Designing a minibinder for a response regulator receiver domain

The target is a response regulator receiver domain-containing protein from Roseobacteraceae.

Target sequence: MNILLVEDNDIDVILFRRALKGSGHENALVRAHDGLEALDILKERHCETKIEDPFVILLDINMPRMNGHDFLEALRHEEGLRKSRVVVITTSDDPRDIDRAYERQACGYVVKPVGTSEMRETIDTLNRFWDICEAPKTSGDRSLDRI

Starting minibinder, the first baseline: GIPIYLWLWDKYGRFVLRIFIFKEPYEPPRYYVRYPSGREIFFSSFDELYNYVRRVRDAERRQ

Here is the predicted structure of the unmutated complex.
Amino acid sequence: MNILLVEDNDIDVILFRRALKGSGHENALVRAHDGLEALDILKERHCETKIEDPFVILLDINMPRMNGHDFLEALRHEEGLRKSRVVVITTSDDPRDIDRAYERQACGYVVKPVGTSEMRETIDTLNRFWDICEAPKTSGDRSLDRI
Amino acid sequence: GIPIYLWLWDKYGRFVLRIFIFKEPYEPPRYYVRYPSGREIFFSSFDELYNYVRRVRDAERRQ
């Protein structure tokens, strides 16, 4: 499973890379700095980086340029990307943020761990569930959305 | 550990159950699922939770 990490904070990216390396999982990691860069990568536009299938999006909703909820909303309206697997990973434990992720059919919501050990445990848990975390709809089920 | 919430969706995009994984440094871990009805099932280990959810997912894929 390839990972698209959408994260504006370089320190959190360093923490995640270190935890991933220490976990022994072989997930390829692509980092987008915000939702706009993530969309460019996913649409294969104006970007030196590419993400290969199969992939999961790890999304921080607390980002200054494009709020992660706005990114998730935009993703659900993009042809060919509506079924993308998204797990929110963010500092927010606000029930309203969790509910909004659910409403936009996220596969999961993770309140960010503080340290490398906790992040490694999170990565292990998510890797156990990648095959279970399916997209909520197929492309064929979306024909009515075009009317 | 920090709370992890996962949502299981069926092949039609309908919500099946929510998965709760709480691994706190100074508390016992909690593993359970919640159905739309509000019914909860608790598990004594991560593996029991995982195996249960996998069986539910496999049943939903056959429908």
């Amino acid at each position: 499973m390839n990972i698209l990490l959408v994260e504006d904070n370089d320190i959190d990216v360093i923490l995640f890379r270190r935890a991933l390396k220490g976990s022994g999982h072989e997930n390829a990691l692509v980092r987008a700095h915000d939702g706009l860069e993530a969309l460019d990568i996913l649409k294969e536009r104006h970007c030196e980086t590419k993400i290969e299938d199969p992939f999961v999006i790890l999304l921080d909703i607390n980002m200054p340029r494009m709020n992660g909820h706005d990114f998730l909303e935009a993703l659900r309206h993009e042809e060919g990307l509506r079924k993308s697997r998204v797990v929110v990973i963010t500092t927010s434990d606000d029930p309203r943020d969790i509910d909004r992720a659910y409403e936009r059919q996220a596969c999961g919501y993770v309140v960010k761990p503080v340290g490398t050990s906790e992040m490694r445990e999170t990565i292990d848990t998510l890797n156990r569930f990648w095959d279970i975390c399916e997209a909520p709809k197929t492309s064929g089920d979306r024909s009515l959305d075009r009317i | 550990g920090i709370p992890i919430y996962l949502w299981l969706w069926d092949k039609y995009g309908r919500f099946v159950l929510r998965i709760f994984i709480f691994k706190e440094p100074y508390e016992p871990p909690r593993y359970y699922v919640r159905y739309p009805s509000g019914r909860e099932i608790f598990f004594s280990s991560f593996d029991e939770l995982y195996n249960y959810v996998r069986r539910v997912r496999d049943a939903e894929r056959r429908q």

All structures and effects described here come from computed predictions, not measurements.

1. Problem: I need a binder predicted to be at least as good as the baseline. Does Y5F+L8D, in the first strand, clear that bar? Solution: No, it is predicted to fall far short. Binder Y5 lies against target I98 and Y109 and forms a backbone hydrogen bond with Y109, while binder L8 grazes target I132. The variant cannot be placed reliably on the target. A charge beside greasy I132 may be costly, but the lost tyrosine hydroxyl could also matter.

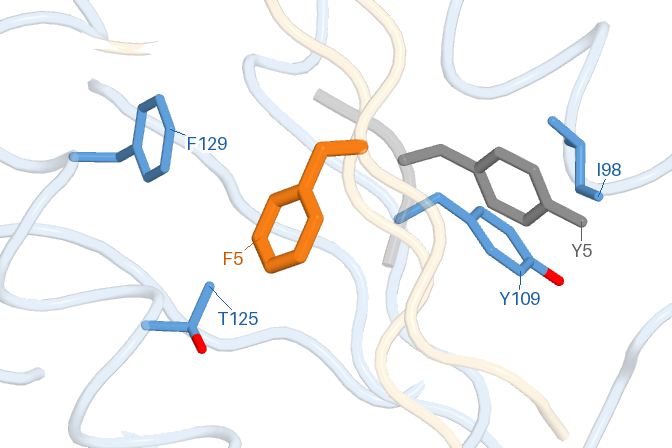
Y5F, overlaid on the earlier design's pose, near target I98, Y109, T125 and F129, with the old side chain gray, the new one orange and target residues blue. Only one of the repeated predictions is pictured each time, with dashes for its possible hydrogen bonds; some don't hold up in repeat predictions, and the text doesn't count them.

2. Problem: Is I4V+R61H expected to bind less well than the baseline? Solution: Yes, weaker binding is predicted. In the first strand, binder I4 touches target V110, T122 and T125, but the shorter valine reaches only V110. In the helix, binder R61 forms a salt bridge with target E134, which histidine does not replace. Either loss could explain the result.

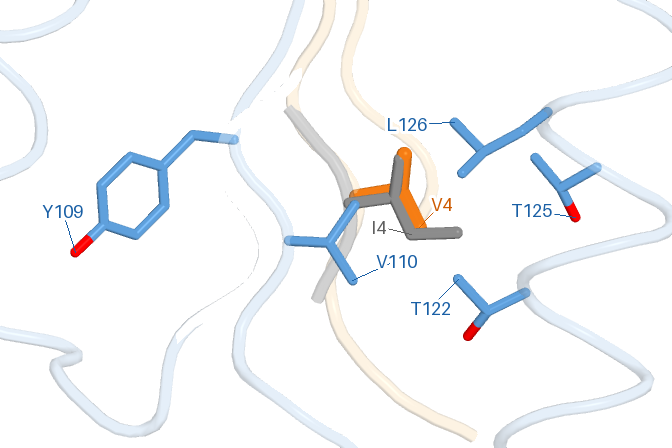
I4V beside target V110, T122 and T125.

3. Problem: Is the loop substitution F15Y a predicted gain, loss or neutral change for binding? Solution: A loss. Both rings rest against target Y102, so the contacts do not explain the difference. The added hydroxyl may be awkward to accommodate without a hydrogen-bonding partner.

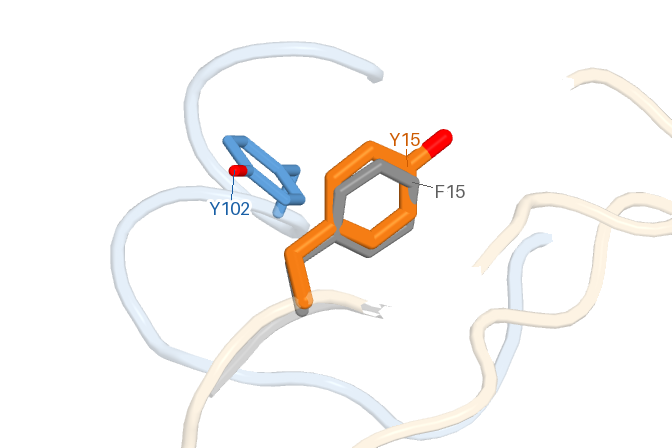
F15Y beside target Y102.

4. Problem: Does Y50F+V53A, in the helix, compromise predicted binding? Solution: It doesn't; it is predicted to strengthen it, and this variant becomes the baseline. Binder F50 keeps the tyrosine's contacts with target R128, F129 and I132, while binder A53 gives up F129 but retains I132. Binder L8 now settles against I132, and binder R57 moves its hydrogen bond from the backbone of target D131 to that of I132. Shedding a hydroxyl and some bulk may let the helix sit more snugly, though neither substitution can be credited alone.

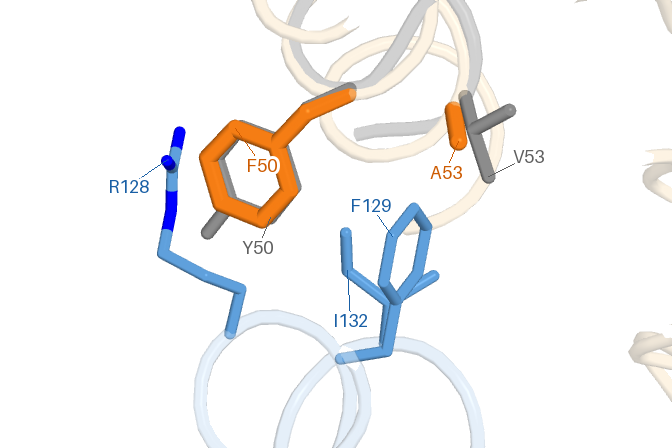
Y50F+V53A beside target R128, F129 and I132.

5. Problem: Assume P3S+D10W+Y12M is introduced. Is binding predicted to drop? Solution: Yes, sharply. Binder S3 preserves proline's packing and backbone hydrogen bond with target V111. In the loop, W10 gains a contact with target C133, while position 12 stays free of the target. However, the binder shifts. Despite some new contacts, its I4 leaves target T122, its L8 leaves target I132, and its G13 loses a hydrogen bond to target Q105. The bulky tryptophan might drive this movement, but it is not tested alone.

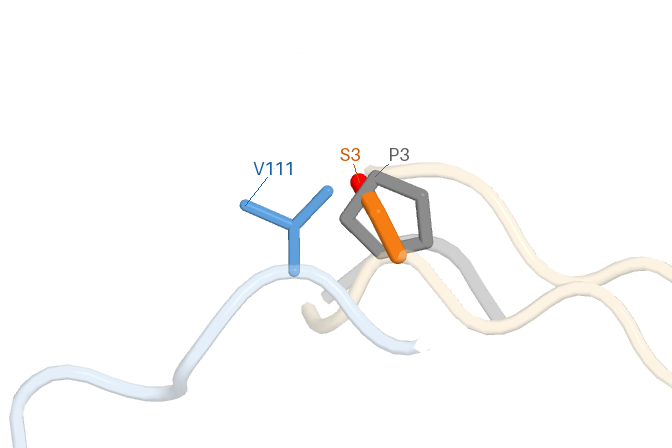
P3S beside target V111.

6. Problem: I need predicted binding at least equal to the baseline's. Does A53F deliver it? Solution: No, it falls far short. Binder A53 touches only target I132, whereas phenylalanine also reaches F129 and C133. Meanwhile, binder L8 loses I132, binder I21 loses F129, and binder R61 loses a hydrogen bond to the backbone of target D131. The rigid ring probably crowds its neighbours, so touching more of the target brings no benefit.

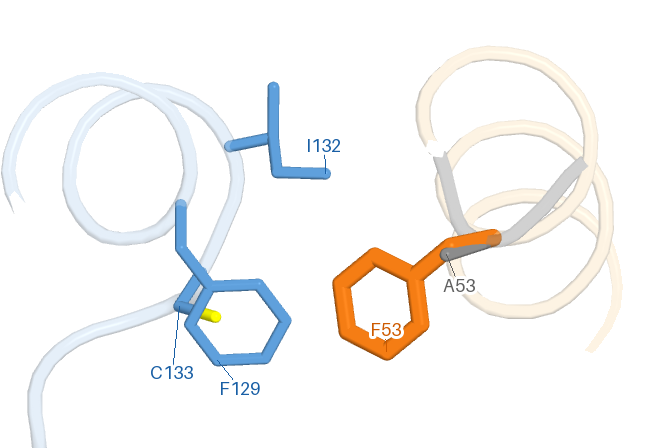
A53F beside target F129, I132 and C133.

7. Problem: Would L6Y+L8I be predicted to bind less well than the baseline? Solution: Yes, much weaker binding is expected. In the baseline's first strand, L6 nestles against target F129 and C133, and L8 against target I132. The variant has no dependable modelled position. A larger, polar-tipped ring and a side chain branched near the backbone could each upset this nonpolar fit.

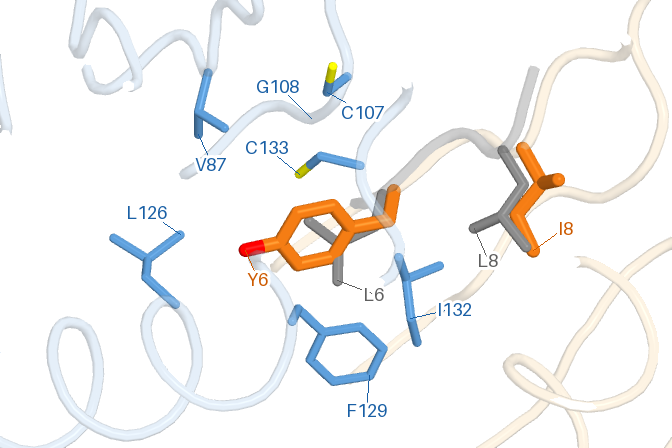
L6Y+L8I near target F129, I132 and C133.

8. Problem: Does A53L count as a gain, a loss or neutral for predicted binding? Solution: Neutral, and the baseline keeps alanine. Leucine likewise touches target I132. Binder K23 gains a salt bridge with target E121, but binder L8 loses I132, and binder I21 and F46 lose target F129. These changes may offset each other. Position 53 apparently tolerates a flexible aliphatic side chain better than an aromatic ring.

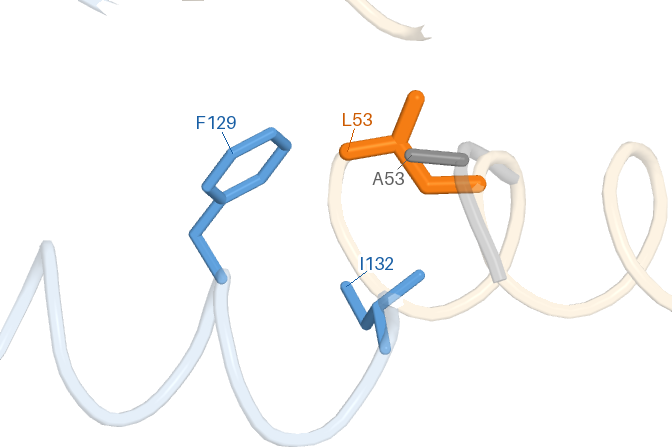
A53L beside target F129 and I132.

9. Problem: Can you tell me whether R18M, in the second strand, compromises predicted binding? Solution: It doesn't; modelled binding is about level, and the baseline stands. Binder R18 only brushes target I98, and methionine has no lasting contact. Although some packing changes elsewhere, the arginine's charge seems to contribute little here.

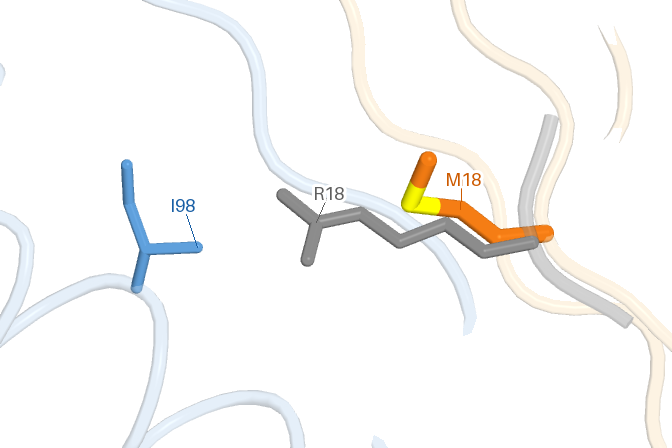
R18M near target I98.

10. Problem: Suppose F50M is introduced. Is binding predicted to drop? Solution: No, it is predicted to stay level, and F50 is retained. Binder F50 spans target R128, F129 and I132, while methionine touches only I132. Binder W9 picks up target C107, but other packing on F129 and I132 is lost. The contacts do not readily explain the tie, though it suggests that a nonpolar residue here need not be aromatic.

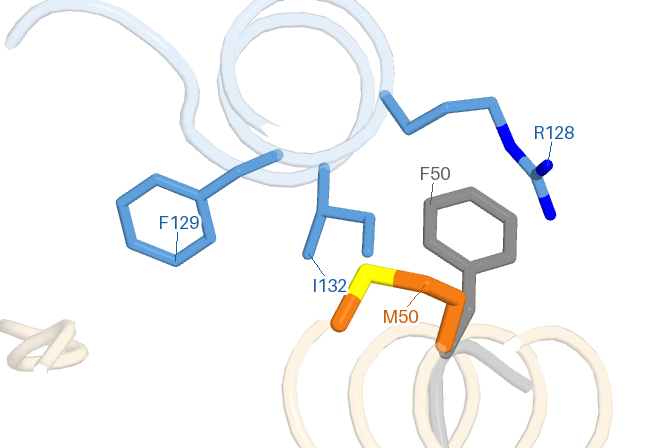
F50M beside target R128, F129 and I132.

11. Problem: The bar is predicted binding as good as the baseline's. Does G1S+F22L+S45T clear it? Solution: Yes, it surpasses it and becomes the baseline. Binder positions 1 and 45 lie in loops and 22 in the second strand, and none touches the target consistently before or after. An effect on the binder's own fold is possible, but the contacts offer no explanation.

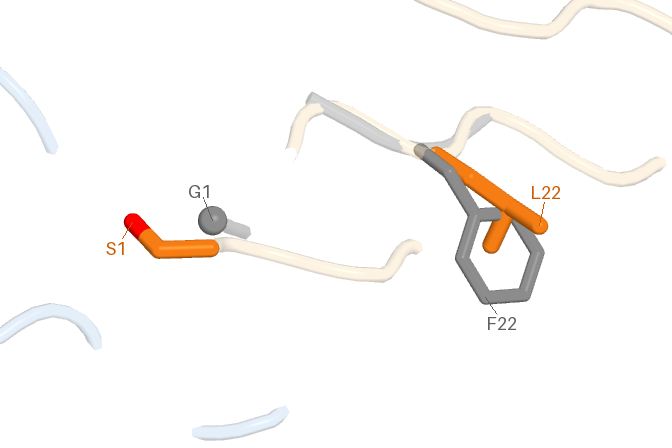
G1S+F22L, with no target residue close enough to draw.

12. Problem: Would one anticipate a fall in predicted binding from L8V+R61H? Solution: Yes, far weaker binding is predicted. Shortening binder L8 to valine leaves it scarcely reaching target I132. Binder H61 rests on target P136, giving up arginine's salt bridge with E134 and hydrogen bond to the D131 backbone. Histidine is shorter and usually uncharged, so it is probably a poor stand-in, though the valine may share the blame.

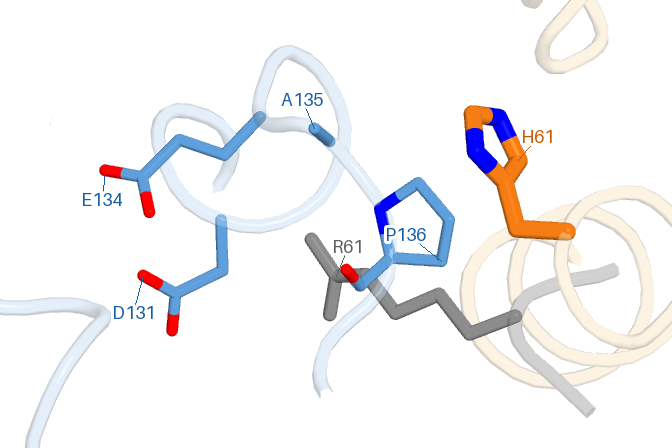
R61H near target D131, E134 and P136.

13. Problem: How would you label L6H+F50W+R61H for predicted binding: gain, loss or neutral? Solution: A large loss. Binder H6 keeps target F129 and adds a hydrogen bond to the backbone of target C107. Binder W50 hydrogen-bonds to the backbone of target R128 but leaves F129 and I132. Binder H61 again forfeits arginine's polar links, and binder L8 loses I132. The new hydrogen bonds apparently cannot repay the lost packing and charge pairing.

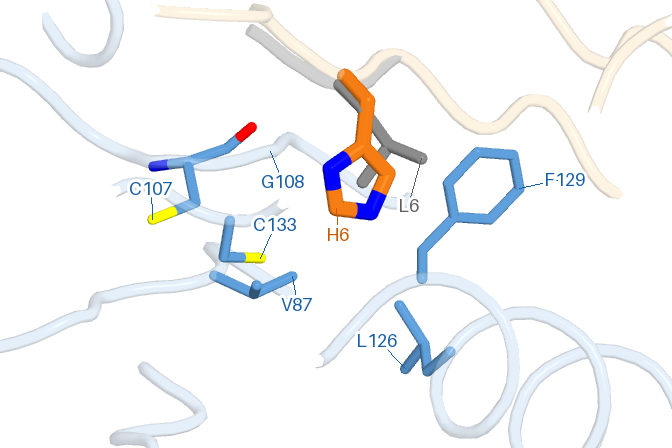
L6H beside target C107, F129 and C133.

14. Problem: Does L6M+K11R+R54D compromise predicted binding? Solution: Yes, it does. Binder M6 touches target G108 instead of F129. In the loop, K11 lies against target P136, whereas arginine merely skims target G140. In the helix, R54 rests on target I132, which the short aspartate hardly reaches, and binder L8 loses I132 too. Thinner coverage of F129 and I132 is a plausible cause.

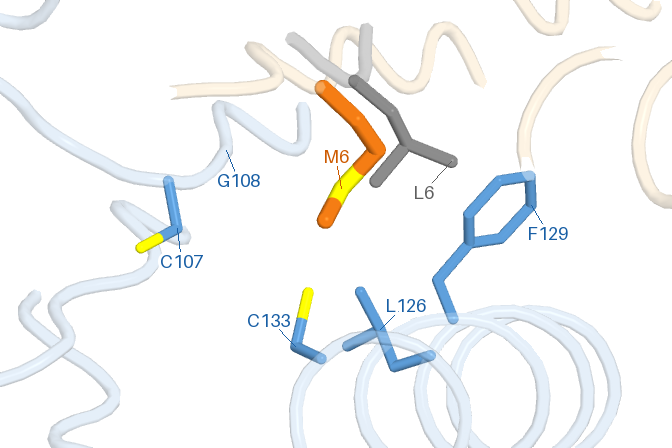
L6M near target G108, F129 and C133.

15. Problem: Assume P3Q is introduced. Is binding predicted to drop? Solution: No, it is predicted to rise, and the variant becomes the baseline. Binder Q3 keeps proline's packing and backbone hydrogen bond with target V111, while binder I2 and K23 gain contact with target E121. Removing proline's ring may let the start of the strand settle better. Serine here accompanies a loss in round 5, but two other substitutions cloud that comparison.

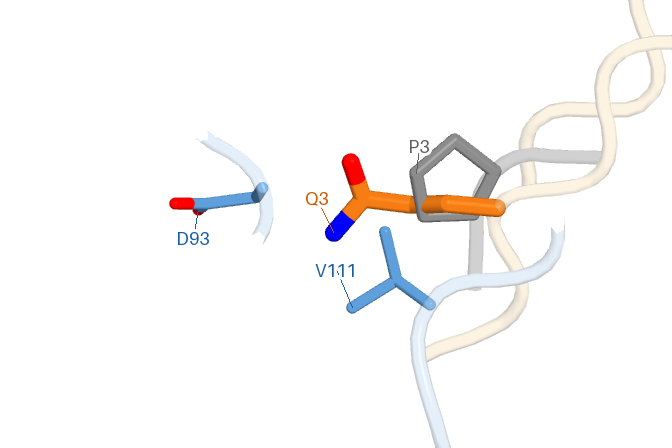
P3Q near target D93 and V111.

16. Problem: I need to match or beat the baseline's predicted binding. Does L6W manage that? Solution: No, it falls short. Tryptophan keeps leucine's contacts with target F129 and C133 and adds V87, C107, G108, L126 and W130. Yet binder L8 loses target I132, and binder R61 loses its hydrogen bond to target D131. The large ring seems to fill this hollow at the expense of the surrounding fit.

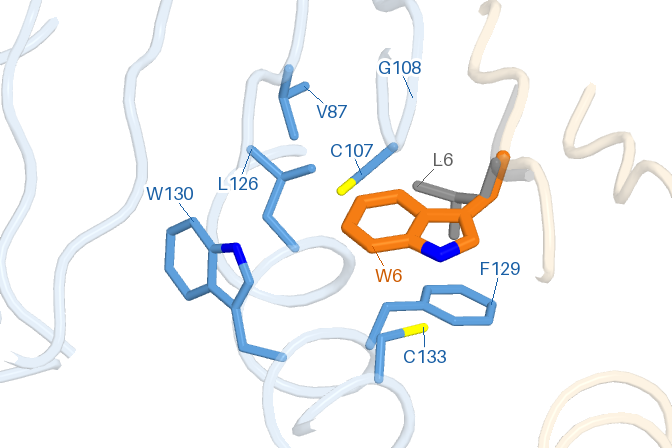
L6W among target V87, L126, F129, W130 and C133.

17. Problem: Is L6Y+K11V expected to bind less well than the baseline? Solution: Yes, much weaker binding is predicted. Binder Y6 adds target G108 and L126 to leucine's contacts, while V11 loses lysine's faint touch on target K137. Binder R18 gains a salt bridge with target D99, but binder L8 leaves target I132, and binder W9 loses both target Q105 and its hydrogen bond to target A106. Since K11 hardly engages the target, tyrosine is the likelier cause, consistent with round 7.

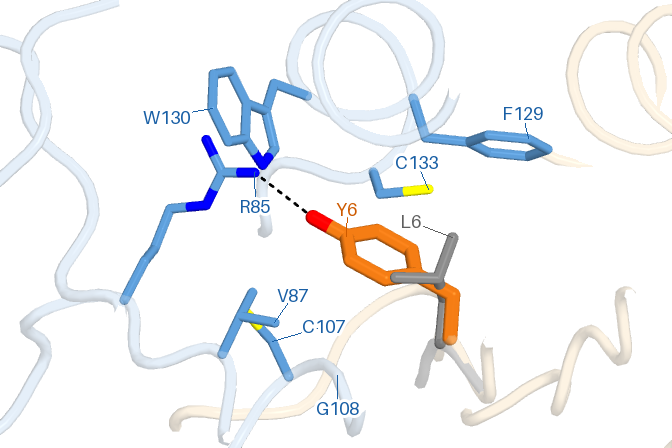
L6Y among target C107, G108, F129 and C133.

18. Problem: Is I2K+K11Y+F50Q a predicted gain, loss or neutral change for binding? Solution: A large loss. Binder I2 lies against target E118 and E121, but lysine only grazes E121, T122 and T125, forming no salt bridge. Binder Y11 makes only glancing contacts. Binder Q50 keeps target I132 but loses R128 and F129. Methionine loses the same contacts harmlessly in round 10, so glutamine's polarity or the other substitutions may be responsible.

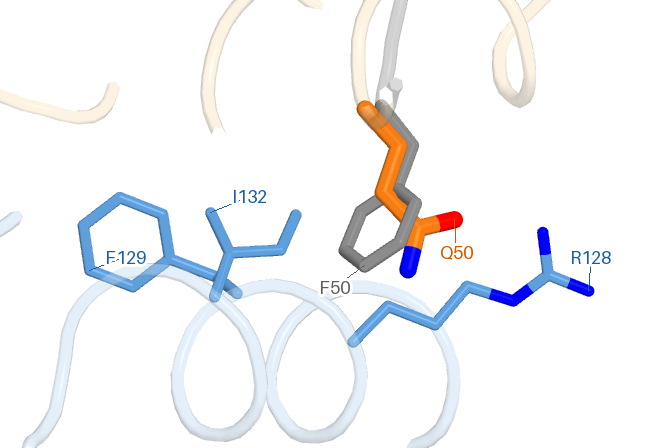
F50Q beside target R128, F129 and I132.

The best design overall comes from round 15. It carries G1S+P3Q+F22L+S45T+Y50F+V53A and is predicted to bind far better than the starting design, with a confidently modelled interface.

Final sequence: SIQIYLWLWDKYGRFVLRIFILKEPYEPPRYYVRYPSGREIFFSTFDELFNYARRVRDAERRQ

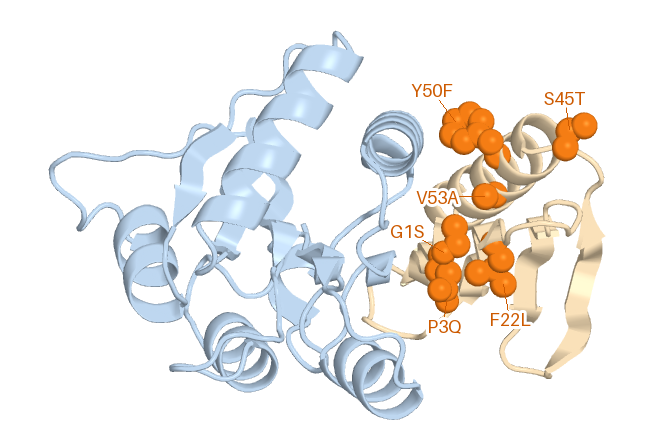
The final complex, with the target pale blue, the binder pale orange and side chains that differ from the start as orange spheres.

The predictions favor a binder strand that pairs through its backbone, at positions 3, 5 and 7, with target V111, Y109 and C107. Glutamine suits position 3 better than proline, and I2 and I4 provide packing nearby. Aromatic binder residues Y5, W7, W9 and F15 cover the surface around target I98, Y102 and Y109.

They also favor nonpolar cover for target F129 and I132: leucines at binder positions 6 and 8, isoleucines at 19 and 21, phenylalanine at 46, phenylalanine or methionine at 50, and alanine or leucine at 53. Around this patch, binder K23, D47 and R61 form salt bridges with target E121, R128 and E134, respectively.

The changes to avoid are aromatic rings at binder positions 6 and 53 and tyrosine at 15. Replacing L8 or R61 also looks unfavorable, though the evidence comes only from combined substitutions. Extra contacts from a bulky side chain tend not to help when they displace its neighbours.